Scientist: The target is an anti-sigma factor antagonist from Paracoccus.

Target sequence: MELAATDDGETTLITLQETRIDAANATYFKDRMREVIADHGKPVLLDLCRVDFMDSSGLGALIAVLKGMPPGLTLTLCNATSNVQRVFKLTRMDSVFRILPSHKQDETG

Starting minibinder: PSAIEFIEQIIYKVAEDLLEESSEDDKKRIIKGVKEKIKRFEELEKNGDEKEALDEYQELFEDLVKLFLKNN

Folding the sequences together gives this model.
């Protein structure tokens, strides 16, 4: 699991380099996110543009990342692909996560 | 998996995480509430009320996630 993390002074932009978040990598995704977030100590923008599959394990791990955010730091999601957007709508996680409107289509099927 | 099957799976994943971090009293309350609601949802599916069942599964999951996050 590789995460690309870049600070812009106000936020940490984290880009997932994987195309799937599923049972095979969900725990590692959760653990890596927590490490990077702790190391940077800033509000996070998570870029999901490369992720085209997320199962129940993957969503559960993402929720655990949100749960583990340090006090006062926010987690915001952006660039979810159509498949990931369907997961968020199905589970009503768009009422729980802060998700930015997509300004760039990144669909894989 | 169907929409209902997907949500049921994620309900169990979130409940499992809550149970790992929760007090014993909270674990009992969470397990009881989830089991009672799932039993009702299964009856809705059995009776052919799949849209209503889906709405109920969605609501349970949203409530569980909010409870999980509130204990942060």
């Amino acid at each position: 699991m590789e995460l690309a993390a870049t600070d812009d002074g106000e936020t940490t932009l984290i880009t997932l380099q994987e195309t799937r978040i599923d049972a095979a990598n969900a725990t590692y995704f959760k653990d890596r996110m927590r490490e990077v977030i702790a190391d940077h100590g800033k509000p996070v923008l998570l870029d999901l543009c490369r992720v085209d599959f997320m199962d129940s394990s993957g969503l559960g791990a993402l929720i655990a990342v949100l749960k583990g955010m340090p006090p006062g730091l926010t987690l915001t999601l952006c660039n979810a692909t159509s498949n990931v957007q369907r997961v968020f709508k199905l589970t009503r996680m768009d009422s729980v996560f802060r998700i930015l409107p997509s300004h760039k289509q990144d669909e894989t099927g | 998996p169907s929409a209902i099957e997907f949500i049921e799976q994620i309900i169990y994943k979130v409940a499992e995480d809550l149970l790992e971090e929760s007090s014993e009293d909270d674990k009992k309350r969470i397990i009881k509430g989830v089991k009672e609601k799932i039993k009702r949802f299964e009856e809705l599916e059995k009776n052919g009320d799949e849209k209503e069942a889906l709405d109920e599964y969605q609501e349970l999951f949203e409530d569980l996630v909010k409870l999980f996050l509130k204990n942060n």

Colleague: Every structure and outcome here comes from a computer prediction, not a laboratory measurement.

Scientist: What happens with the binder changes Phe6→His in helix 1 and Glu59→Arg in helix 3?

Colleague: The design underperforms the start in silico. Phe6 nestles among the target's Asp55, Ser56, Val87, Leu90 and Thr91, whereas the more polar histidine only grazes Leu90. Arg59 also brings positive charge near the target's Arg92. Either could hurt, and neither is kept.

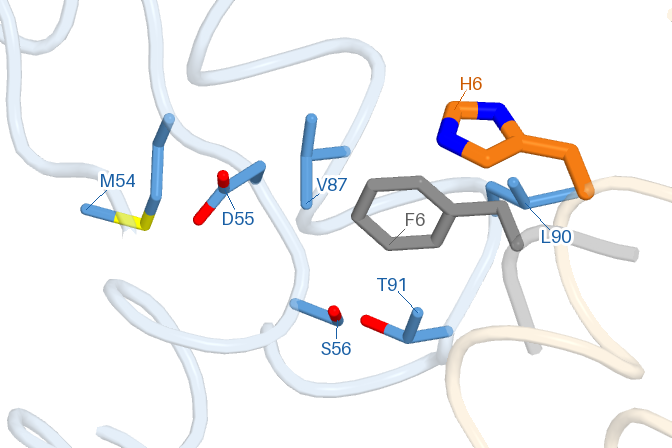
Phe6→His near the target's Ser56, Val87 and Leu90, with the old side chain gray, the new one orange and target residues blue. These views use one predicted model apiece and draw its polar contacts as dashes; the text follows the consensus of the predictions, so the two can differ.

Scientist: How about Lys13→His and Asp17→Glu in helix 1?

Colleague: The modelled interaction gets weaker, so the starting design stays. His13 packs against and hydrogen-bonds to the target's Ser56 and Ser57, which lysine only brushes, and Glu17 gains a salt bridge to the target's Lys30. These added contacts don't explain the decline.

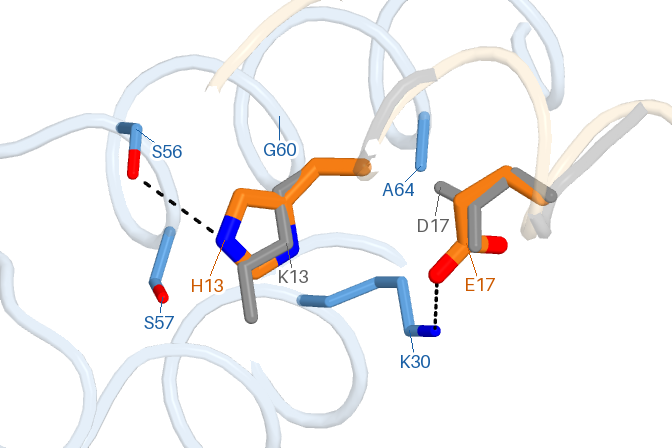
Lys13→His and Asp17→Glu with the target's Lys30, Ser56 and Ser57.

Scientist: And Glu62→Leu with Phe68→Tyr, in helix 3?

Colleague: This pair outperforms the start in silico, and both changes carry forward. Position 62 trades a hydrogen bond to the target's Ser95 for packing against its Arg92, whose long carbon chain may suit leucine. Tyr68 keeps phenylalanine's contacts with the target's Ile63 and Lys67. Neither change can be credited alone.

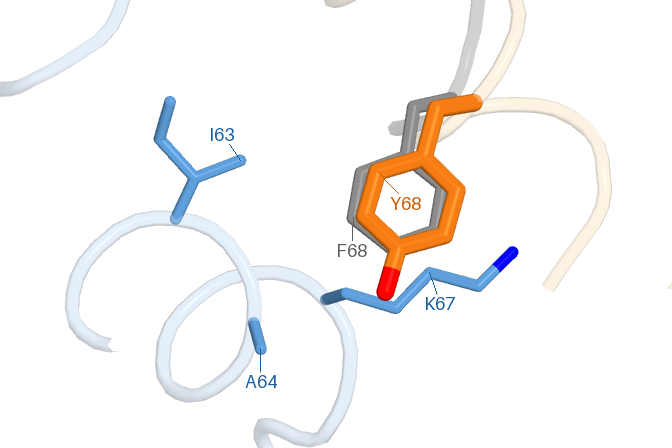
Phe68→Tyr beside the target's Ile63, Ala64 and Lys67.

Scientist: What do Val14→Ile in helix 1 and Glu59→Asp do?

Colleague: They leave the modelled interaction about level with the best design so far, and are dropped. The longer Ile14 rests against the target's Ile63, and Asp59 forms a salt bridge with its Arg92, without evident benefit.

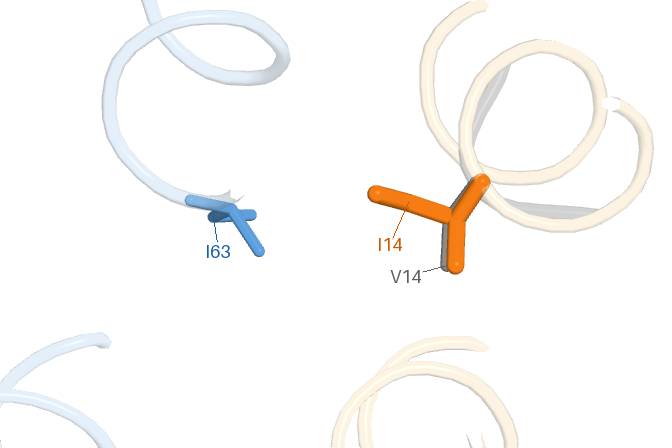
Val14→Ile next to the target's Ile63.

Scientist: What about Pro1→Asn and Ser23→Asn?

Colleague: The prediction hardly moves, and neither is kept. Both sit in binder loops with no lasting target contact before or after, which plausibly accounts for it.

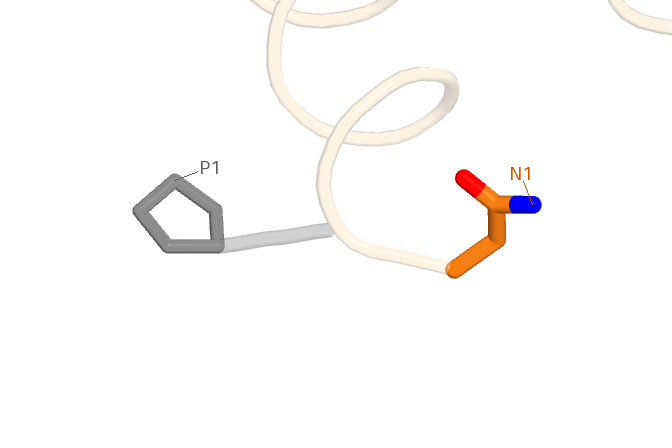
Pro1→Asn, with the old binder overlaid on the new pose and no target residue near enough to draw.

Scientist: Suppose the step is Leu69→Thr and Asn71→Asp, at the end of helix 3?

Colleague: It underperforms the best design so far in silico. Thr69 still lies against the target's Leu66 and Lys67, and position 71 still skims that lysine. The partners are unchanged, though a smaller, polar threonine may cover them less well than leucine.

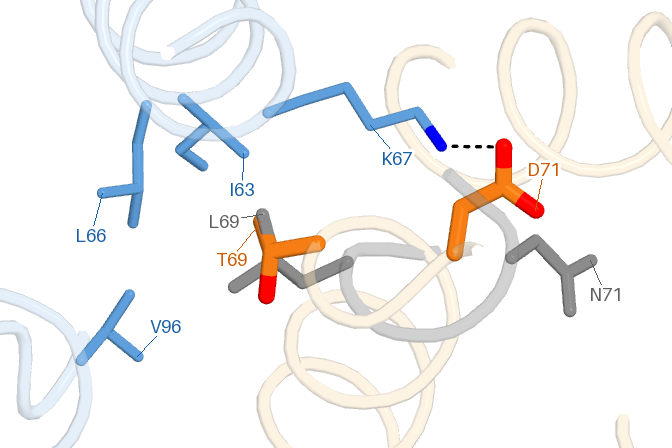
Leu69→Thr and Asn71→Asp near the target's Leu66 and Lys67.

Scientist: How do Ile7→Tyr in helix 1 and Leu62→Tyr fare?

Colleague: The modelled interaction gets much weaker. Tyr7 adds a hydrogen bond to the backbone of the target's Leu90, and Tyr62 reaches its Val96. However, the binder's Phe6 loses its packing against Leu90, and the binder's Gln58 loses its hydrogen bond to the target's Arg92. The bulky rings may be displacing more useful contacts.

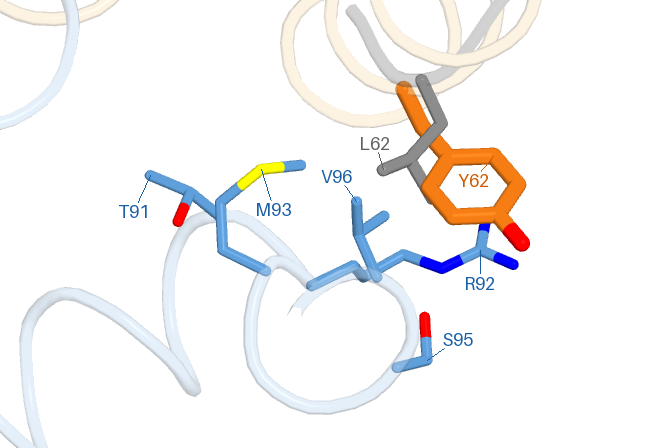
Leu62→Tyr among the target's Arg92, Met93 and Val96.

Scientist: What comes of Ala3→Ile and Phe6→Glu, early in helix 1?

Colleague: They underperform by a wide margin in silico. Ile3 touches the target's Leu90, as alanine does. Glu6 forms a salt bridge with the target's Arg86 but gives up all the ring's packing, suggesting that a charge is a poor substitute on this partly hydrophobic patch.

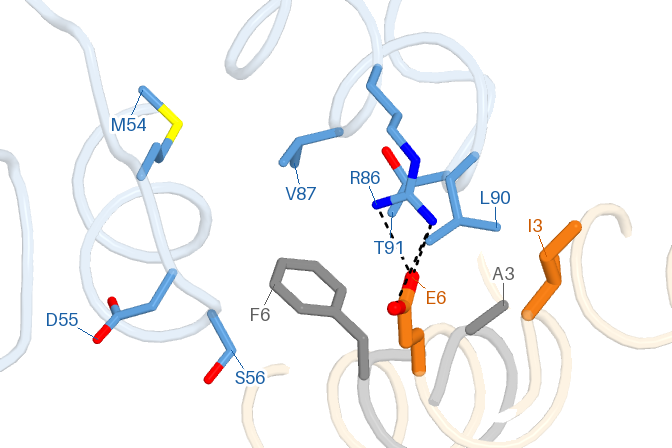
Phe6→Glu and Ala3→Ile with the target's Arg86, Val87 and Leu90.

Scientist: And Leu54→Trp with Tyr68→Trp, both in helix 3?

Colleague: The modelled interaction is far weaker. Beforehand, Leu54 just reaches the target's Leu90, and Tyr68 lies against its Ile63 and Lys67. With the tryptophans, the binder cannot be placed reliably, so there are no trustworthy new contacts to explain the result.

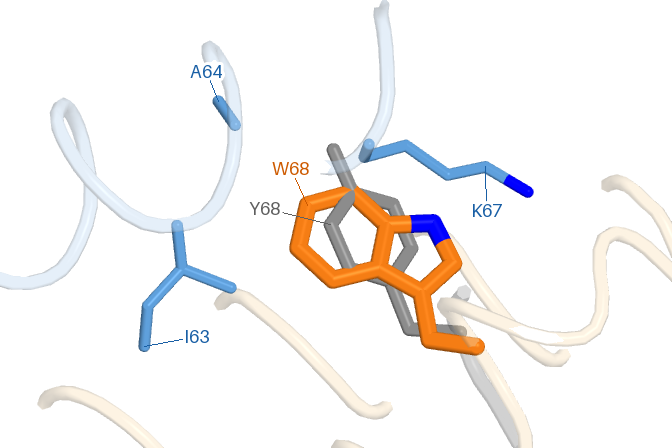
Tyr68→Trp with the target's Ile63, Ala64 and Lys67.

Scientist: What about Glu21→Ser in helix 1 and Leu62→Gln?

Colleague: That step underperforms in silico. Serine loses Glu21's salt bridge to the target's Lys67. Gln62 replaces leucine's packing with hydrogen bonds to the target's Ser95 and the backbone of its Thr91 and Arg92. Polar groups must shed water to form such bonds, so they may not repay what is lost.

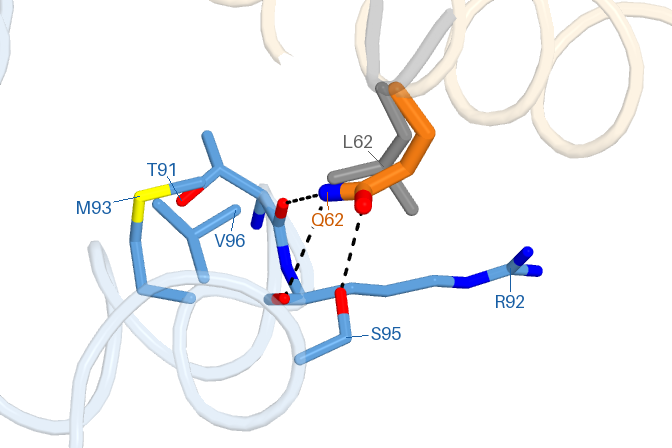
Leu62→Gln beside the target's Thr91, Arg92 and Ser95.

Scientist: How does the design respond to Leu54→Glu and Gln58→Leu in helix 3?

Colleague: Its modelled interaction weakens. Gln58 hydrogen-bonds to the target's Arg92 and Leu90 backbone. Leucine packs against the target's Thr91 and Arg92, but its side chain cannot make those bonds. Glu54 also loses a light touch on Leu90, so both changes may contribute.

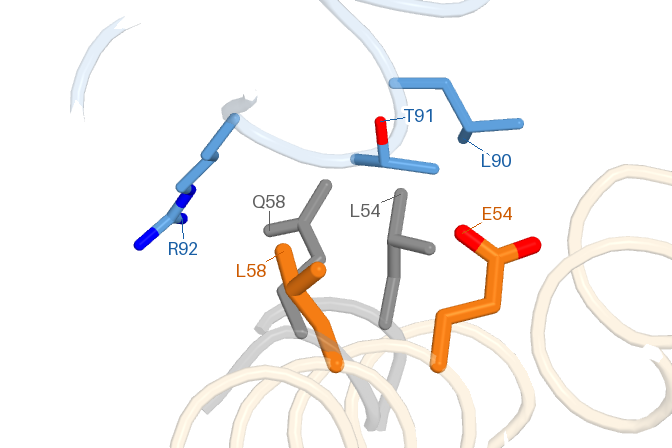
Gln58→Leu and Leu54→Glu near the target's Leu90, Thr91 and Arg92.

Scientist: And Phe6→Lys with Leu62→Val?

Colleague: The design heavily underperforms in silico. Lys6 finds no stable partner, and the shorter Val62 only skims the target around Arg92. Histidine, glutamate and lysine all forfeit Phe6's packing, which points to a need for that hydrophobic ring, although each comes with a second change.

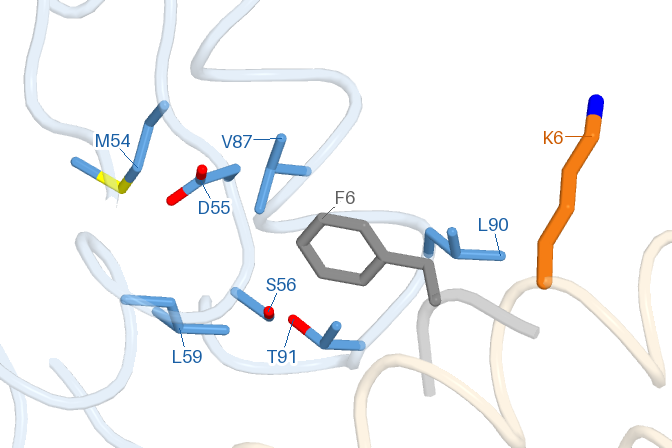
Phe6→Lys with the target's Asp55, Ser56, Val87 and Leu90.

Scientist: What do Ile7→Val and Lys13→Val give?

Colleague: A stronger modelled interaction, making this the best design so far. Val7 still packs against the target's Leu90. Val13 gives up lysine's hydrogen bond to the target's Ser57 and only grazes its Ser56 and Gly60. The contacts don't explain the gain, though a compact side chain may fit opposite these small residues more easily than lysine or histidine.

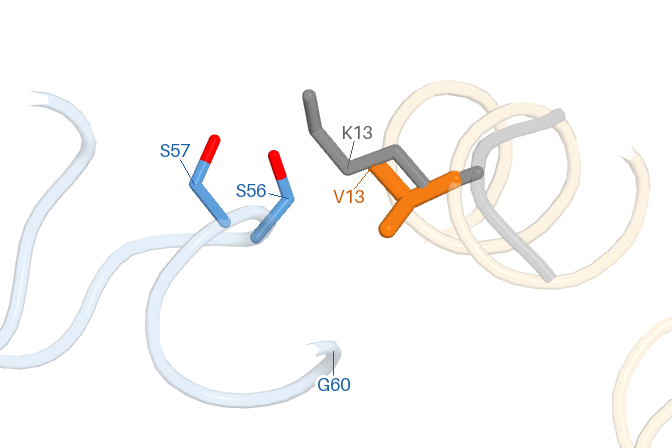
Lys13→Val opposite the target's Ser56, Ser57 and Gly60.

Scientist: How about Phe61→Trp and Leu62→Tyr, neighbours in helix 3?

Colleague: The modelled interaction weakens sharply. Trp61 keeps phenylalanine's contacts with the target's Ile63, Thr91 and Met93 and adds a hydrogen bond to the Thr91 backbone. Tyr62 lies against the target's Arg92 and Ser95, but the binder's Val65 loses contact with the target's Val96. Crowding by the larger rings is a possible cause.

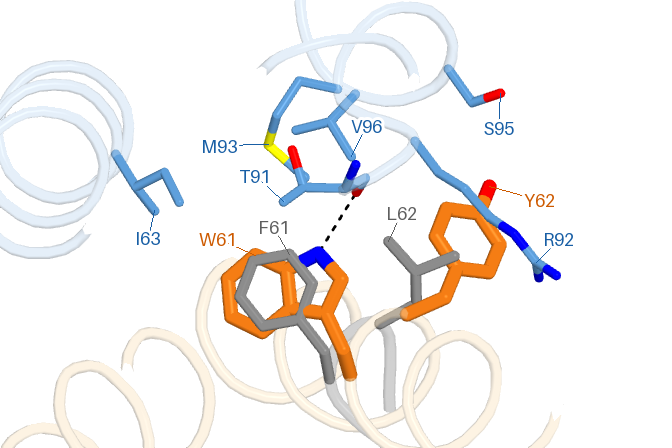
Phe61→Trp and Leu62→Tyr with the target's Ile63, Thr91, Arg92 and Met93.

Scientist: What follows from Ile10→Ala in helix 1 and Glu50→Leu in helix 3?

Colleague: They outperform the best design so far in silico, and both are kept. Ile10 packs against the target's Ser56 and Leu59, while alanine merely brushes Ser56. The binder's Phe61 now reaches Leu59, perhaps because alanine leaves room. Position 50 has no lasting target contact either way, but its contribution can't be excluded.

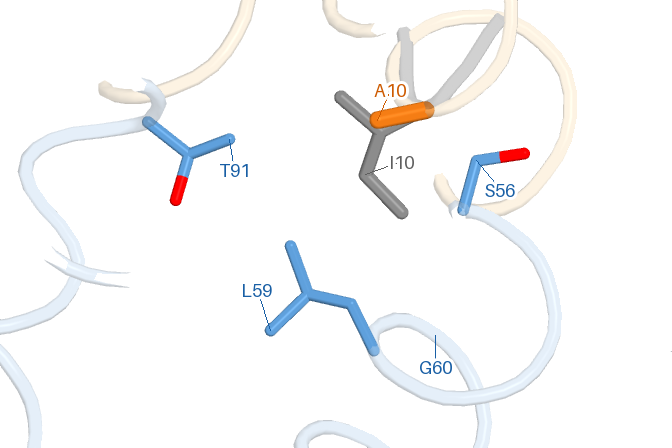
Ile10→Ala near the target's Ser56 and Leu59.

Scientist: And Gln9→Trp in helix 1 with Gln58→Phe?

Colleague: In silico, this greatly underperforms the best design so far. Trp9 settles against the target's Ser56, and Phe58 against its Leu90 and Thr91. But Gln58's hydrogen bonds vanish, and the binder's Phe6 and Val7 lose their packing against Leu90. As with leucine at 58, nonpolar contact seems not to replace those bonds.

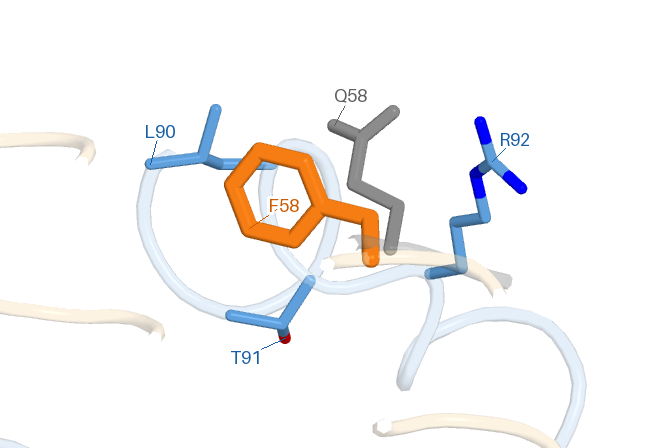
Gln58→Phe beside the target's Leu90, Thr91 and Arg92.

Scientist: What about Ala3→Arg, together with Asp55→Glu in helix 3?

Colleague: The modelled interaction is essentially unchanged, and neither carries forward. Arg3 maintains the packing against the target's Leu90. Glu55 loses aspartate's salt bridge to the target's Arg92, hinting that this bridge is dispensable.

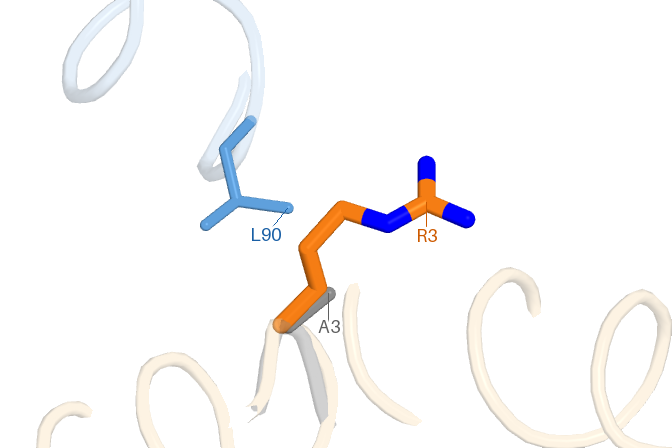
Ala3→Arg next to the target's Leu90.

Scientist: How do Leu54→Phe and Leu62→Arg compare?

Colleague: They underperform in silico. Phe54 makes fuller contact with the target's Leu90. Leu62 by now lightly touches the target's Arg92, Met93, Ser95 and Val96, whereas arginine grazes only Ser95. A positive charge may be unwelcome near Arg92, though the two changes can't be separated.

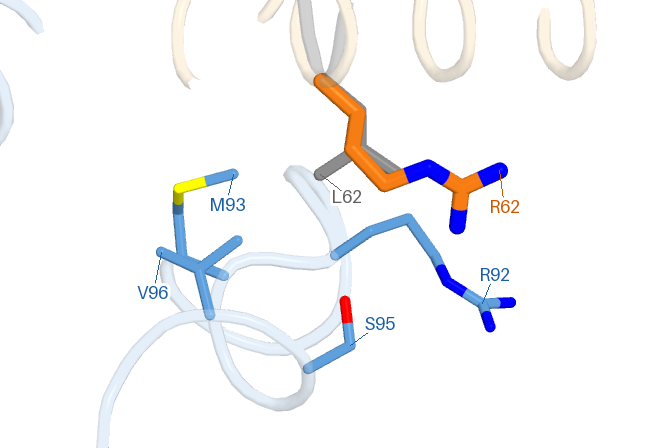
Leu62→Arg with the target's Arg92, Met93, Ser95 and Val96.

Scientist: And Tyr12→Phe in helix 1 with Glu59→Asp?

Colleague: The design performs about the same in silico, so neither is kept. Position 12 has no stable target contact with either ring. Asp59 again forms a salt bridge with the target's Arg92, and again no gain shows.

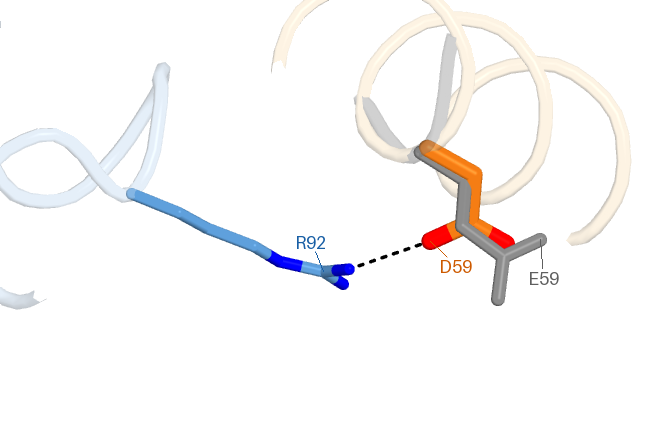
Glu59→Asp beside the target's Arg92.

Scientist: Which design is best overall?

Colleague: The one combining Ile7→Val, Ile10→Ala, Lys13→Val, Glu50→Leu, Glu62→Leu and Phe68→Tyr. It far outperforms the start in silico, and its interface is predicted with confidence.

Final sequence: PSAIEFVEQAIYVVAEDLLEESSEDDKKRIIKGVKEKIKRFEELEKNGDLKEALDEYQELFLDLVKLYLKNN

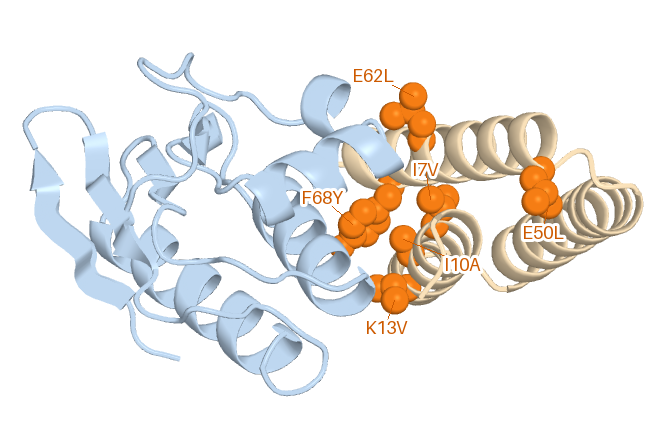
The whole final complex, with the target pale blue, the binder pale orange and side chains that differ from the start as orange spheres.

Scientist: So what does this target want from a binder?

Colleague: The predictions favor a mostly hydrophobic face on helices 1 and 3. The binder's Phe6 covers the target's patch around Val87 and Leu90, supported by binder positions 3 and 7. The binder's Phe61 and Val65 meet the target's Ile63 and Met93, while the binder's Tyr68 and Leu69 cover the area around the target's Lys67. Among polar contacts, the predictions favor keeping the binder's Gln58, bonded to the target's Arg92 and Leu90 backbone, and possibly the binder's Glu21, paired with Lys67.

They also favor small nonpolar side chains at binder positions 7, 10 and 13, and leucine at 62. They disfavor polar or charged residues at 6, nonpolar ones at 58, and bulkier rings at 61, 62 or 68. Extra hydrogen bonds and salt bridges are no dependable route to a stronger modelled interaction. Because the changes come in pairs, each single-position preference remains an inference.